Client: The site on PtsN, a nitrogen-regulatory PTS IIA-like protein from an unclassified gammaproteobacterium, mixes greasy side chains with charged residues and exposed loop backbone. How can a minibinder cover the first without stranding the polar groups?

The target is: MQLEDILSPERCHCQVNWSSKRRILTNISEIVGDQFSSIEPEPIYDSLMAREQLGSTGLGKGIAIPHCRVASCTRIIGSLITLAEPVDYDAIDGRPVDILFVLIVPEQKSDNHIRTLAKLAELFNDNDLCFTLRQTRSNEDLYNIAITY

The starting binder is: MSELTEDEKFQIMVKLRLYASILVGLDNETIDELYERVAEELPDEWPKIESSEDKMLRIKEIVEEYEEEQEENQ

Structure prediction before any mutation:
């Protein structure tokens, strides 16, 4: 199972200047809503923020996994973002976040999600890969590095 | 006595958050309780599981056992 099944070049954005959790989630919601005509940005933002309010999705090591469920999804929609400046995200280890992998998830479970999430977990645990993502200065390169992992 | 390395602790927390929060919908307080349970049960087992997918499946089993226990207590 490859990360290319959940990413596209249009959902990879490197070195962006989004300076707060609210701004980050707003911009991601607009990106997703622009790509899928059946999906409005405002419900996506509301769902992402509601999940954050149950407890931050900041994992530690500068990584966050904002996520929400969407009834109309048939597979995971992923977005990969790196920030030019790390942002306070209330992460588990107290460190600011500069890598976000946003997951919009179907309500119906699938065994394919296990393999995809296992691959994503490997990516977050690979310190050399995460360093490379942080140094990447082109959206296309960000996408290609992630999908070839 | 076996103890999890810091890298192994992060591996477990990431997988637990990906599975329990994203696929199951559990809140962070419940996930923190599950993490403590997993961290006590798995130190000897975790390094022996070779693939990330099999590690994720093991996390799934533990979460499912937890959910069954909660249903039995109703």
């Amino acid at each position: 199972m490859q990360l290319e099944d959940i990413l596209s070049p249009e959902r990879c954005h490197c070195q962006v200047n989004w300076s707060s959790k609210r701004r980050i989630l707003t911009n991601i919601s607009e990106i997703v809503g622009d790509q899928f005509s059946s999906i409005e940005p405002e419900p996506i933002y509301d769902s992402l923020m509601a999940r954050e309010q149950l407890g931050s999705t900041g994992l530690g090591k500068g990584i966050a996994i904002p996520h929400c469920r969407v009834a109309s999804c048939t597979r995971i929609i992923g977005s990969l973002i790196t920030l030019a400046e790390p942002v306070d995200y209330d992460a588990i280890d107290g460190r600011p976040v500069d890598i976000l992998f946003v997951l919009i998830v179907p309500e119906q479970k699938s065994d394919n999600h296990i393999r995809t999430l296992a691959k994503l977990a490997e990516l977050f645990n690979d310190n050399d890969l995460c360093f490379t993502l942080r140094q990447t200065r082109s959206n296309e390169d960000l996408y290609n590095i992630a999908i070839t992992y | 006595m076996s103890e999890l390395t810091e890298d192994e602790k992060f591996q477990i927390m990431v997988k637990l958050r990906l599975y329990a929060s994203i696929l199951v919908g559990l809140d962070n307080e419940t996930i923190d309780e599950l993490y403590e349970r997993v961290a006590e049960e798995l130190p000897d087992e975790w390094p022996k599981i070779e693939s990330s997918e099999d590690k994720m499946l093991r996390i799934k089993e533990i979460v499912e056992e937890y959910e069954e226990e909660q249903e039995e207590n109703q």

Consultant: Every structure and outcome here is predicted, and none rests on a binding measurement. The binder's first helix lies across the site, with N28 from its second helix and several residues of its third also making contact. Mutations are always in the binder, and each variant is compared with the working design, the best so far.

Client: What do F10Y, K15Y, R17F and I22V do?

Consultant: They bring a predicted gain and give us a new working design. In the first helix, Y10 adds a hydrogen bond to the backbone of the target's G60. F17 meets target T57, L59 and H67, where arginine touched L59 and I92. V22 newly reaches target L103, while Y15 still rests on A121. The new bond and aromatic packing plausibly help, but no mutation is isolated.

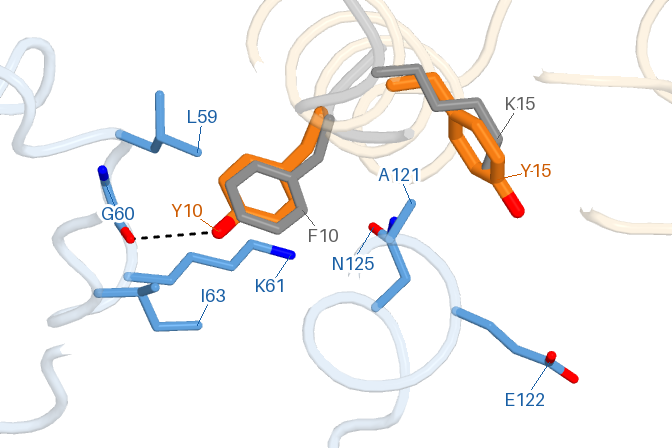
F10Y and K15Y near target G60, K61, A121 and N125, with old side chains gray, new ones orange and target residues blue. In every panel, a dashed line is a polar contact in that particular model; some don't hold up in repeat predictions, and the text doesn't count them.

Client: What about F17Y, L23E, E36K and E71A?

Consultant: The set is predicted to be harmless, with no gain, so the working design stays. Of its target partners, position 17 keeps only L59. E23 gives up target L117 but hydrogen-bonds to H113 and the S110 backbone, perhaps compensating. Positions 36 and 71 make no lasting contact.

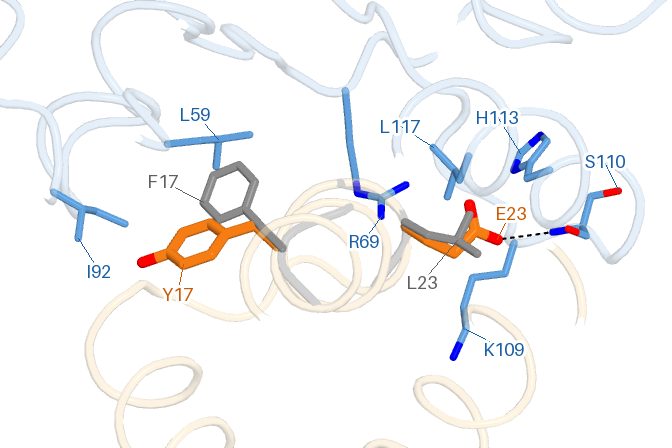
L23E and F17Y with target L59, R69, S110 and H113.

Client: And Y10V, V14S, L18F and E53Y?

Consultant: Predicted binding is about unchanged, and none is kept. V10 loses the bond to target G60, and S14 trades hydrophobic packing for a hydrogen bond to N125. F18 adds target L103, while Y53 exchanges the salt bridge with R115 for packing on I114 and R115. Gains and losses may cancel.

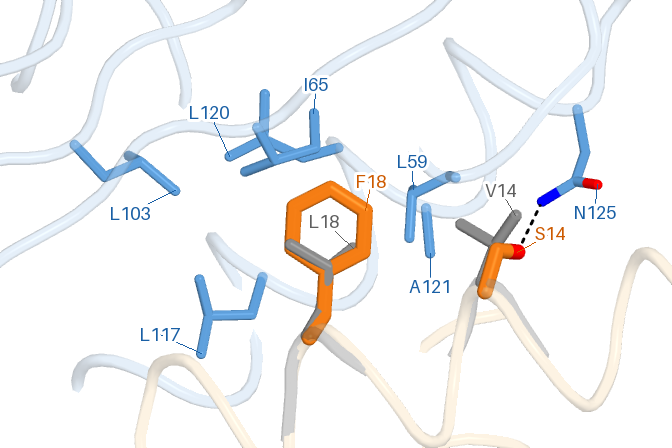
L18F and V14S with target I65, L103, L117 and N125.

Client: How do M1S, V24M, V38A and E53L fare?

Consultant: They give a large predicted loss, with no reliable placement of the binder. Previously E53 paired with target R115, V24 only grazed R69 and K109, and M1 and V38 had no steady partner. Those contacts do not identify a cause.

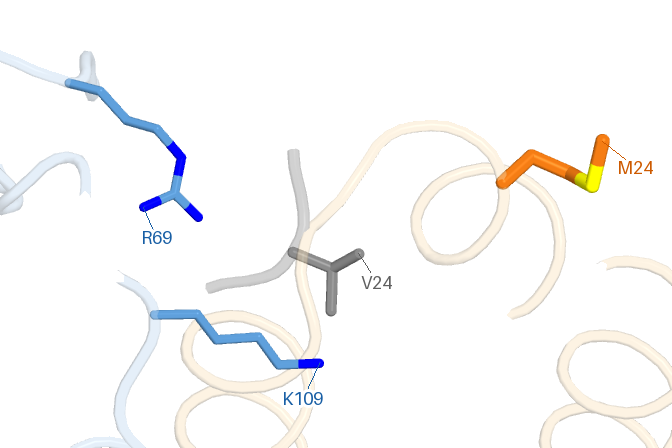
V24M near target R69 and K109, with the variant laid onto the earlier pose.

Client: Suppose we take Q11R, F17L, L18F and M56D.

Consultant: That is predicted to be very harmful, and the binding mode becomes uncertain. L18F was tolerated in other company, so suspicion falls on the rest. M56D, in the third helix, would bring a charge to the target's nonpolar I114, L117 and A118, and F17L removes an aromatic ring.

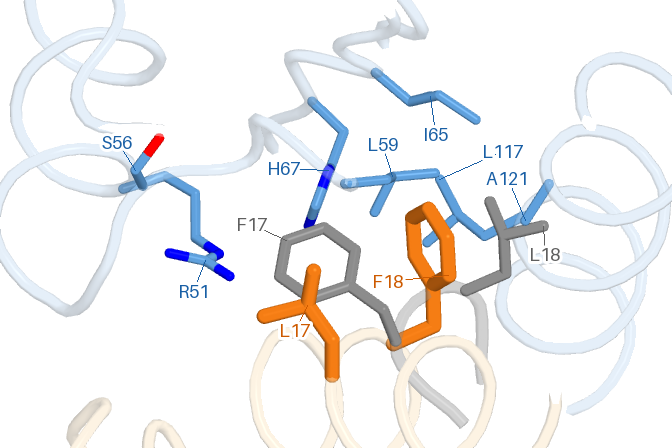
L18F and F17L with target L59, I65, H67 and L117.

Client: What follows from M1S, L23A, P43K and E53L?

Consultant: This variant is predicted to bind more tightly and becomes the working design. L53 gives up the salt bridge but packs against target I114 and R115. A23 sheds its side-chain contacts yet keeps the backbone bond to target R69, and the binder's V22 now reaches L117. Positions 1 and 43 stay off the interface. Since M1S and E53L are accepted here, V24M or V38A probably caused their earlier setback.

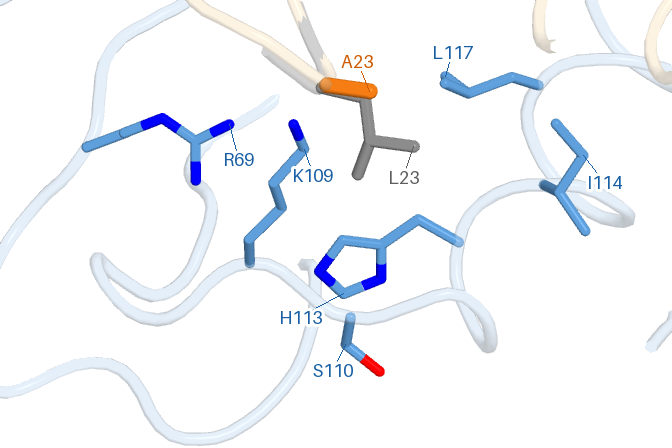
L23A with target R69, H113 and L117.

Client: How about Y10M, Q11H, L18I and N28Y?

Consultant: The result is a predicted loss. Y28 abandons the hydrogen bonds that asparagine made to target R51 and the backbone of G55 and S56, and a bulky ring seems a poor match for that polar spot. M10 also loses the G60 bond, and I18 swaps target F124 for L117.

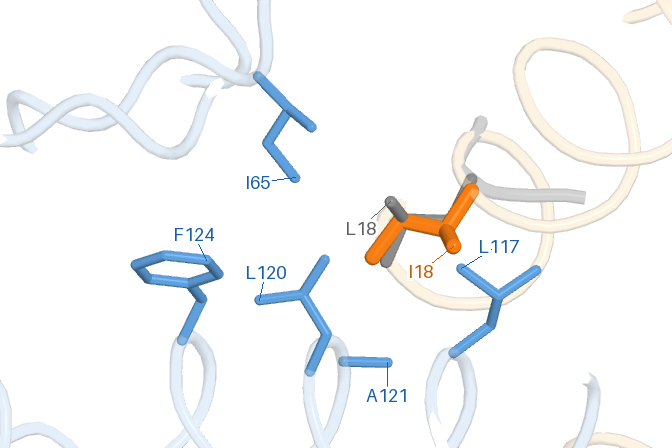
L18I with target I65, L117, L120 and F124.

Client: What happens with F17E, L18R, D27E and N28D?

Consultant: Binding is predicted to be much weaker, and the binder shifts position. F17 and L18 covered a largely hydrophobic surface including target L59, I65, L120 and F124, whereas their charged replacements hardly reach the target. Burying charge there is probably costly. D28 also loses all the asparagine's bonds.

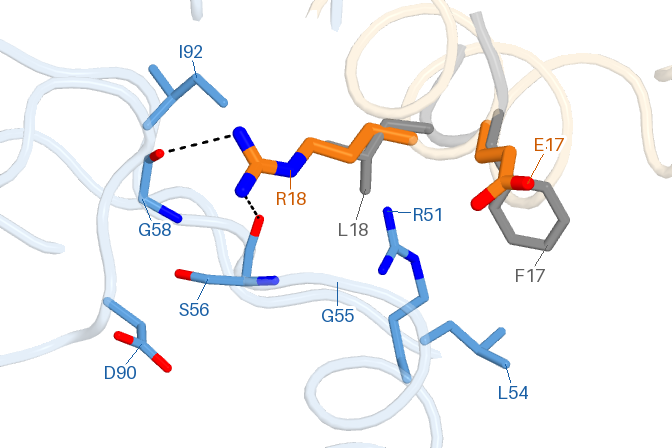
L18R and F17E near target R51, L54 and I92, with the old binder laid onto the new pose.

Client: And Q11I, A23M, D27K and M56Y?

Consultant: These are predicted to be very harmful, leaving no trustworthy pose. Tyrosine may fit poorly where flexible M56 lay against target I114, L117 and A118. With four changes and no dependable new contacts, that remains a guess.

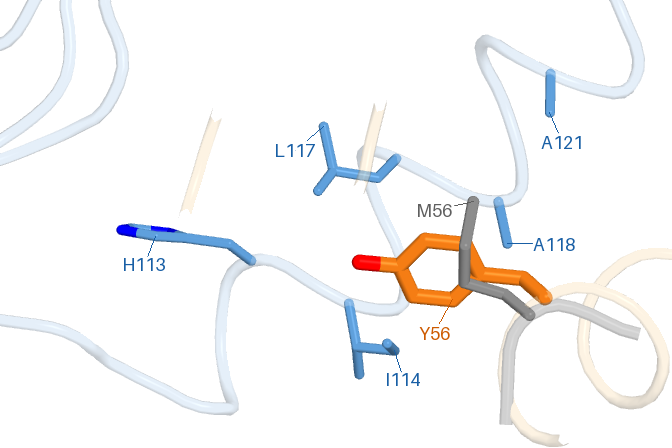
M56Y near target I114, L117 and A118, with the variant laid onto the earlier pose.

Client: What is the outlook for V14E, S21H, V24D and M56F?

Consultant: A large predicted loss. E14 loses valine's packing on target A121 and F124, and H21 touches R51 and H67 without serine's hydrogen bonds. F56 keeps methionine's partners. D24 gains a salt bridge to target K109, which does not rescue the variant.

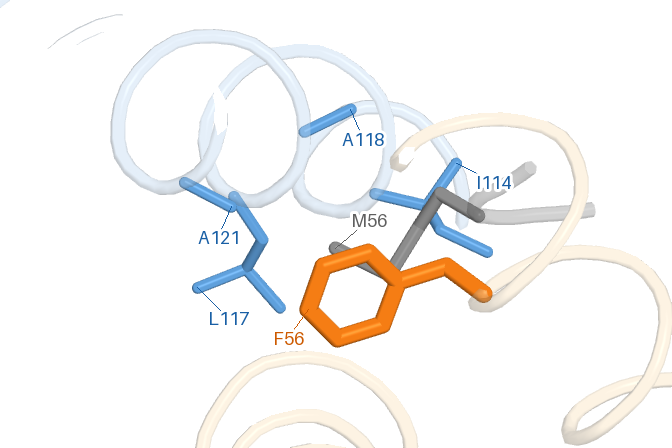
M56F with target I114, L117, A118 and A121.

Client: Where do V14A, F17N, S21T and D27A lead?

Consultant: To much weaker predicted binding. A14 scarcely touches the target, and N17 retains only L59. T21 still has a hydroxyl but loses both bonds to target R51 and H67, perhaps because its extra methyl alters the fit. Packing and polar pairing suffer together.

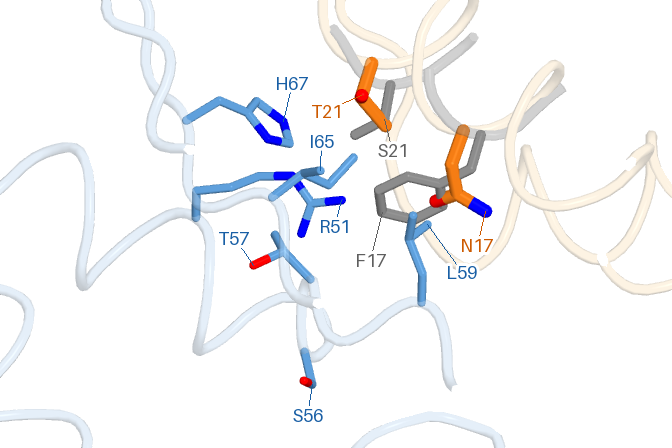
F17N and S21T with target R51, L59, I65 and H67.

Client: Consider D7K, Q11K, L26W and N28Q.

Consultant: Together they are predicted to be harmful. Q28 keeps an amide and still touches target G55, but its hydrogen bonds disappear, suggesting that one extra methylene overshoots. K11 retains target N125, while positions 7 and 26 have little contact before or after.

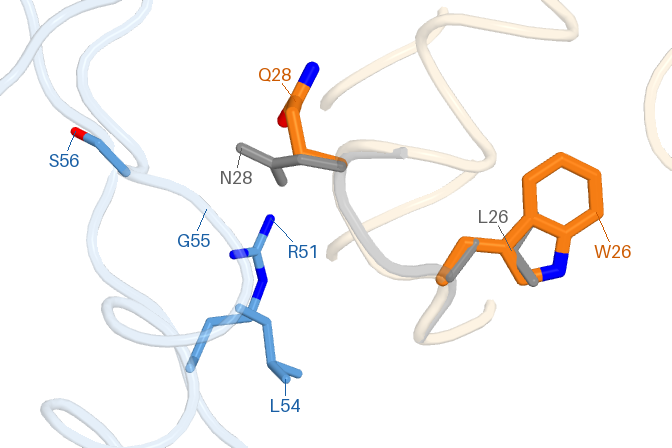
N28Q and L26W with target R51, G55 and S56.

Client: What of D27R, N28S, L53I and L57V?

Consultant: This variant is predicted to bind more weakly. S28 keeps the bond to target R51 but not those to the G55 and S56 backbone, so serine seems only a partial substitute. I53 and V57 both lose touch with target I114.

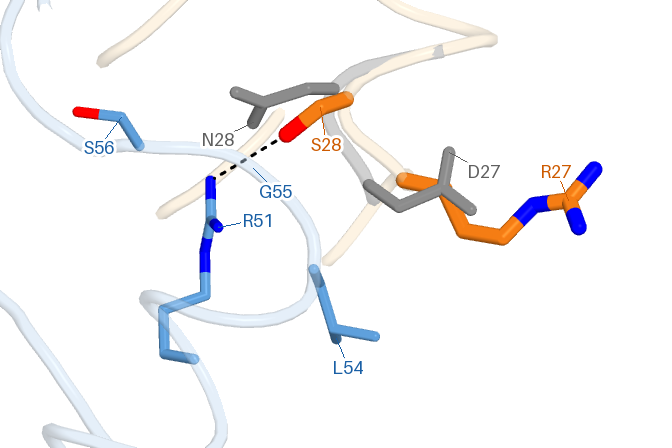
N28S and D27R with target R51, G55 and S56.

Client: How do Q11M, M13T, F17H and A23K compare?

Consultant: They amount to a predicted loss. H17 touches target L59 and I92 but gives up T57, I65 and H67, so a smaller, more polar ring may cover this surface less well. T13 loosens from target L59, and K23 loses the backbone bond to R69.

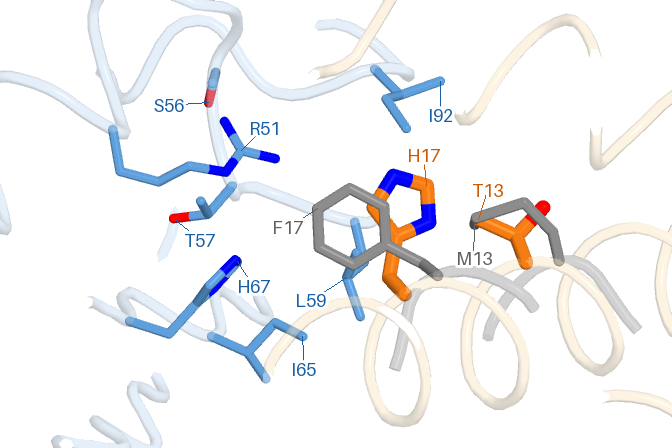
F17H and M13T with target T57, L59, I65, H67 and I92.

Client: And Y10L, V22T, N28S and K60N?

Consultant: The predicted loss is large, and the docking is unreliable. Threonine has valine's shape but would bring a hydroxyl toward the target's nonpolar L103 and L117. The hydrogen bonds of the binder's Y10 and N28 are also at stake, so the damage may be shared.

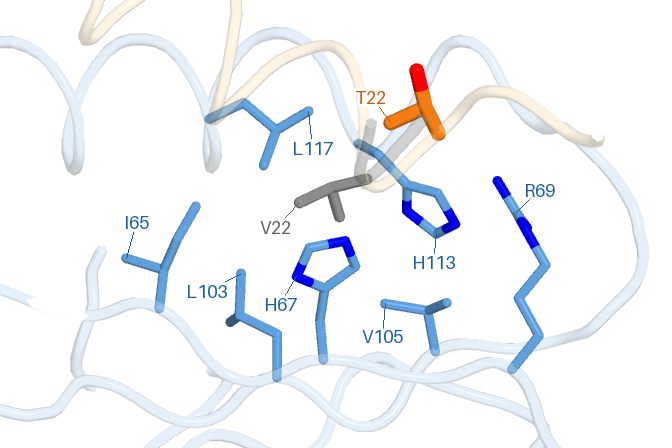
V22T near target H67, L103 and L117, with the variant laid onto the earlier pose.

Client: What do Q11L, F17I, Y19A and L53Q bring?

Consultant: They are predicted to be very harmful. A19 and Q53 both let go of target I114, uncovering a hydrophobic side chain from two directions. I17 reaches only target L59 and I92, suggesting that greasiness alone does not replace the phenyl ring.

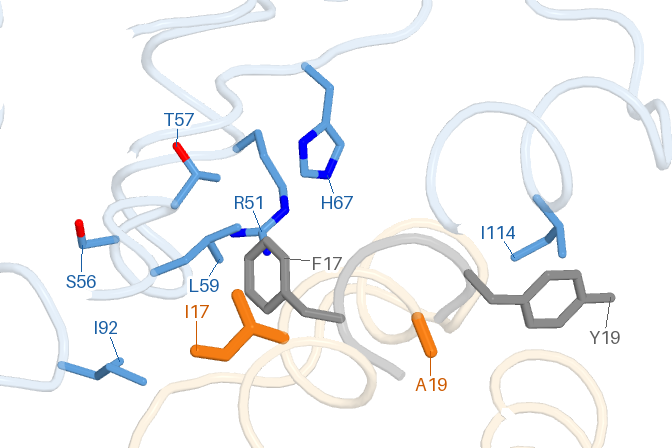
F17I and Y19A with target L59, H67, I92 and I114.

Client: What about M13V, V22Q, S52N and M56I?

Consultant: Predicted binding is weaker. Q22 gains a hydrogen bond to target H113 but loses L103, L117 and the backbone bond to R69, apparently a poor trade. V13 loses target L59, while N52 and I56 keep their predecessors' partners.

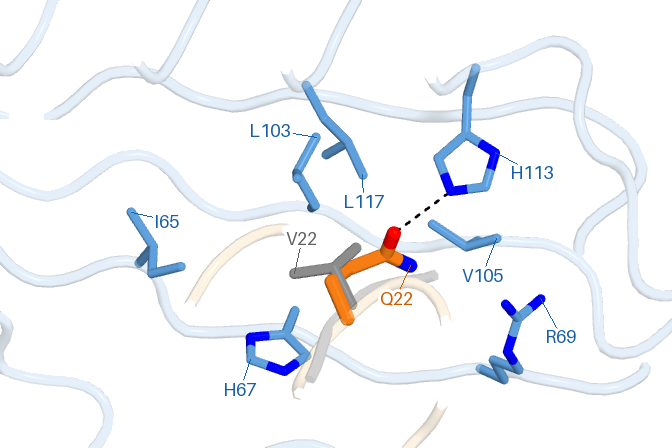
V22Q with target H67, R69, L103, H113 and L117.

Client: Which design comes out best overall?

Consultant: The one carrying F10Y, K15Y, R17F and I22V together with M1S, L23A, P43K and E53L. It is predicted to bind more tightly than the start, with a confidently modelled interface.

Its sequence is: SSELTEDEKYQIMVYLFLYASVAVGLDNETIDELYERVAEELKDEWPKIESSLDKMLRIKEIVEEYEEEQEENQ

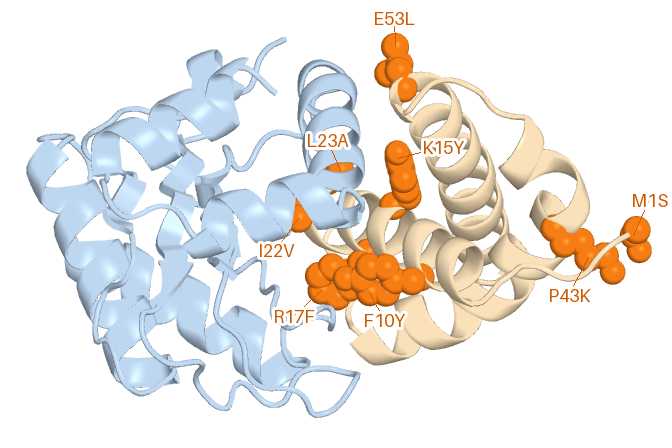
The final complex, with the target pale blue, the binder pale orange and side chains that differ from the start as orange spheres.

Client: So what does this target want from a binder?

Consultant: The predictions favor a hydrophobic face on the first helix, though mutations came in groups and individual roles are inferred. That means F17 over target L59, I65 and H67, leucine or perhaps phenylalanine at 18 against I65, L120 and A121, and valine at 14 and 22. The binder's Y19, L53 and M56 cover target I114, with M56 also reaching L117 and A118.

Beside this face, they favor short, well-placed polar groups: S21 bonding to target R51 and H67, and N28 to R51 and the G55 and S56 backbone. The binder's backbone at 22 and 23 pairs with target R69, and Y10 adds a bond to G60 that appears useful but not essential.

They argue against charge at binder positions 14, 17, 18 and 56, polar side chains at 22, replacing S21 or N28 even with close relatives, and uncovering target I114.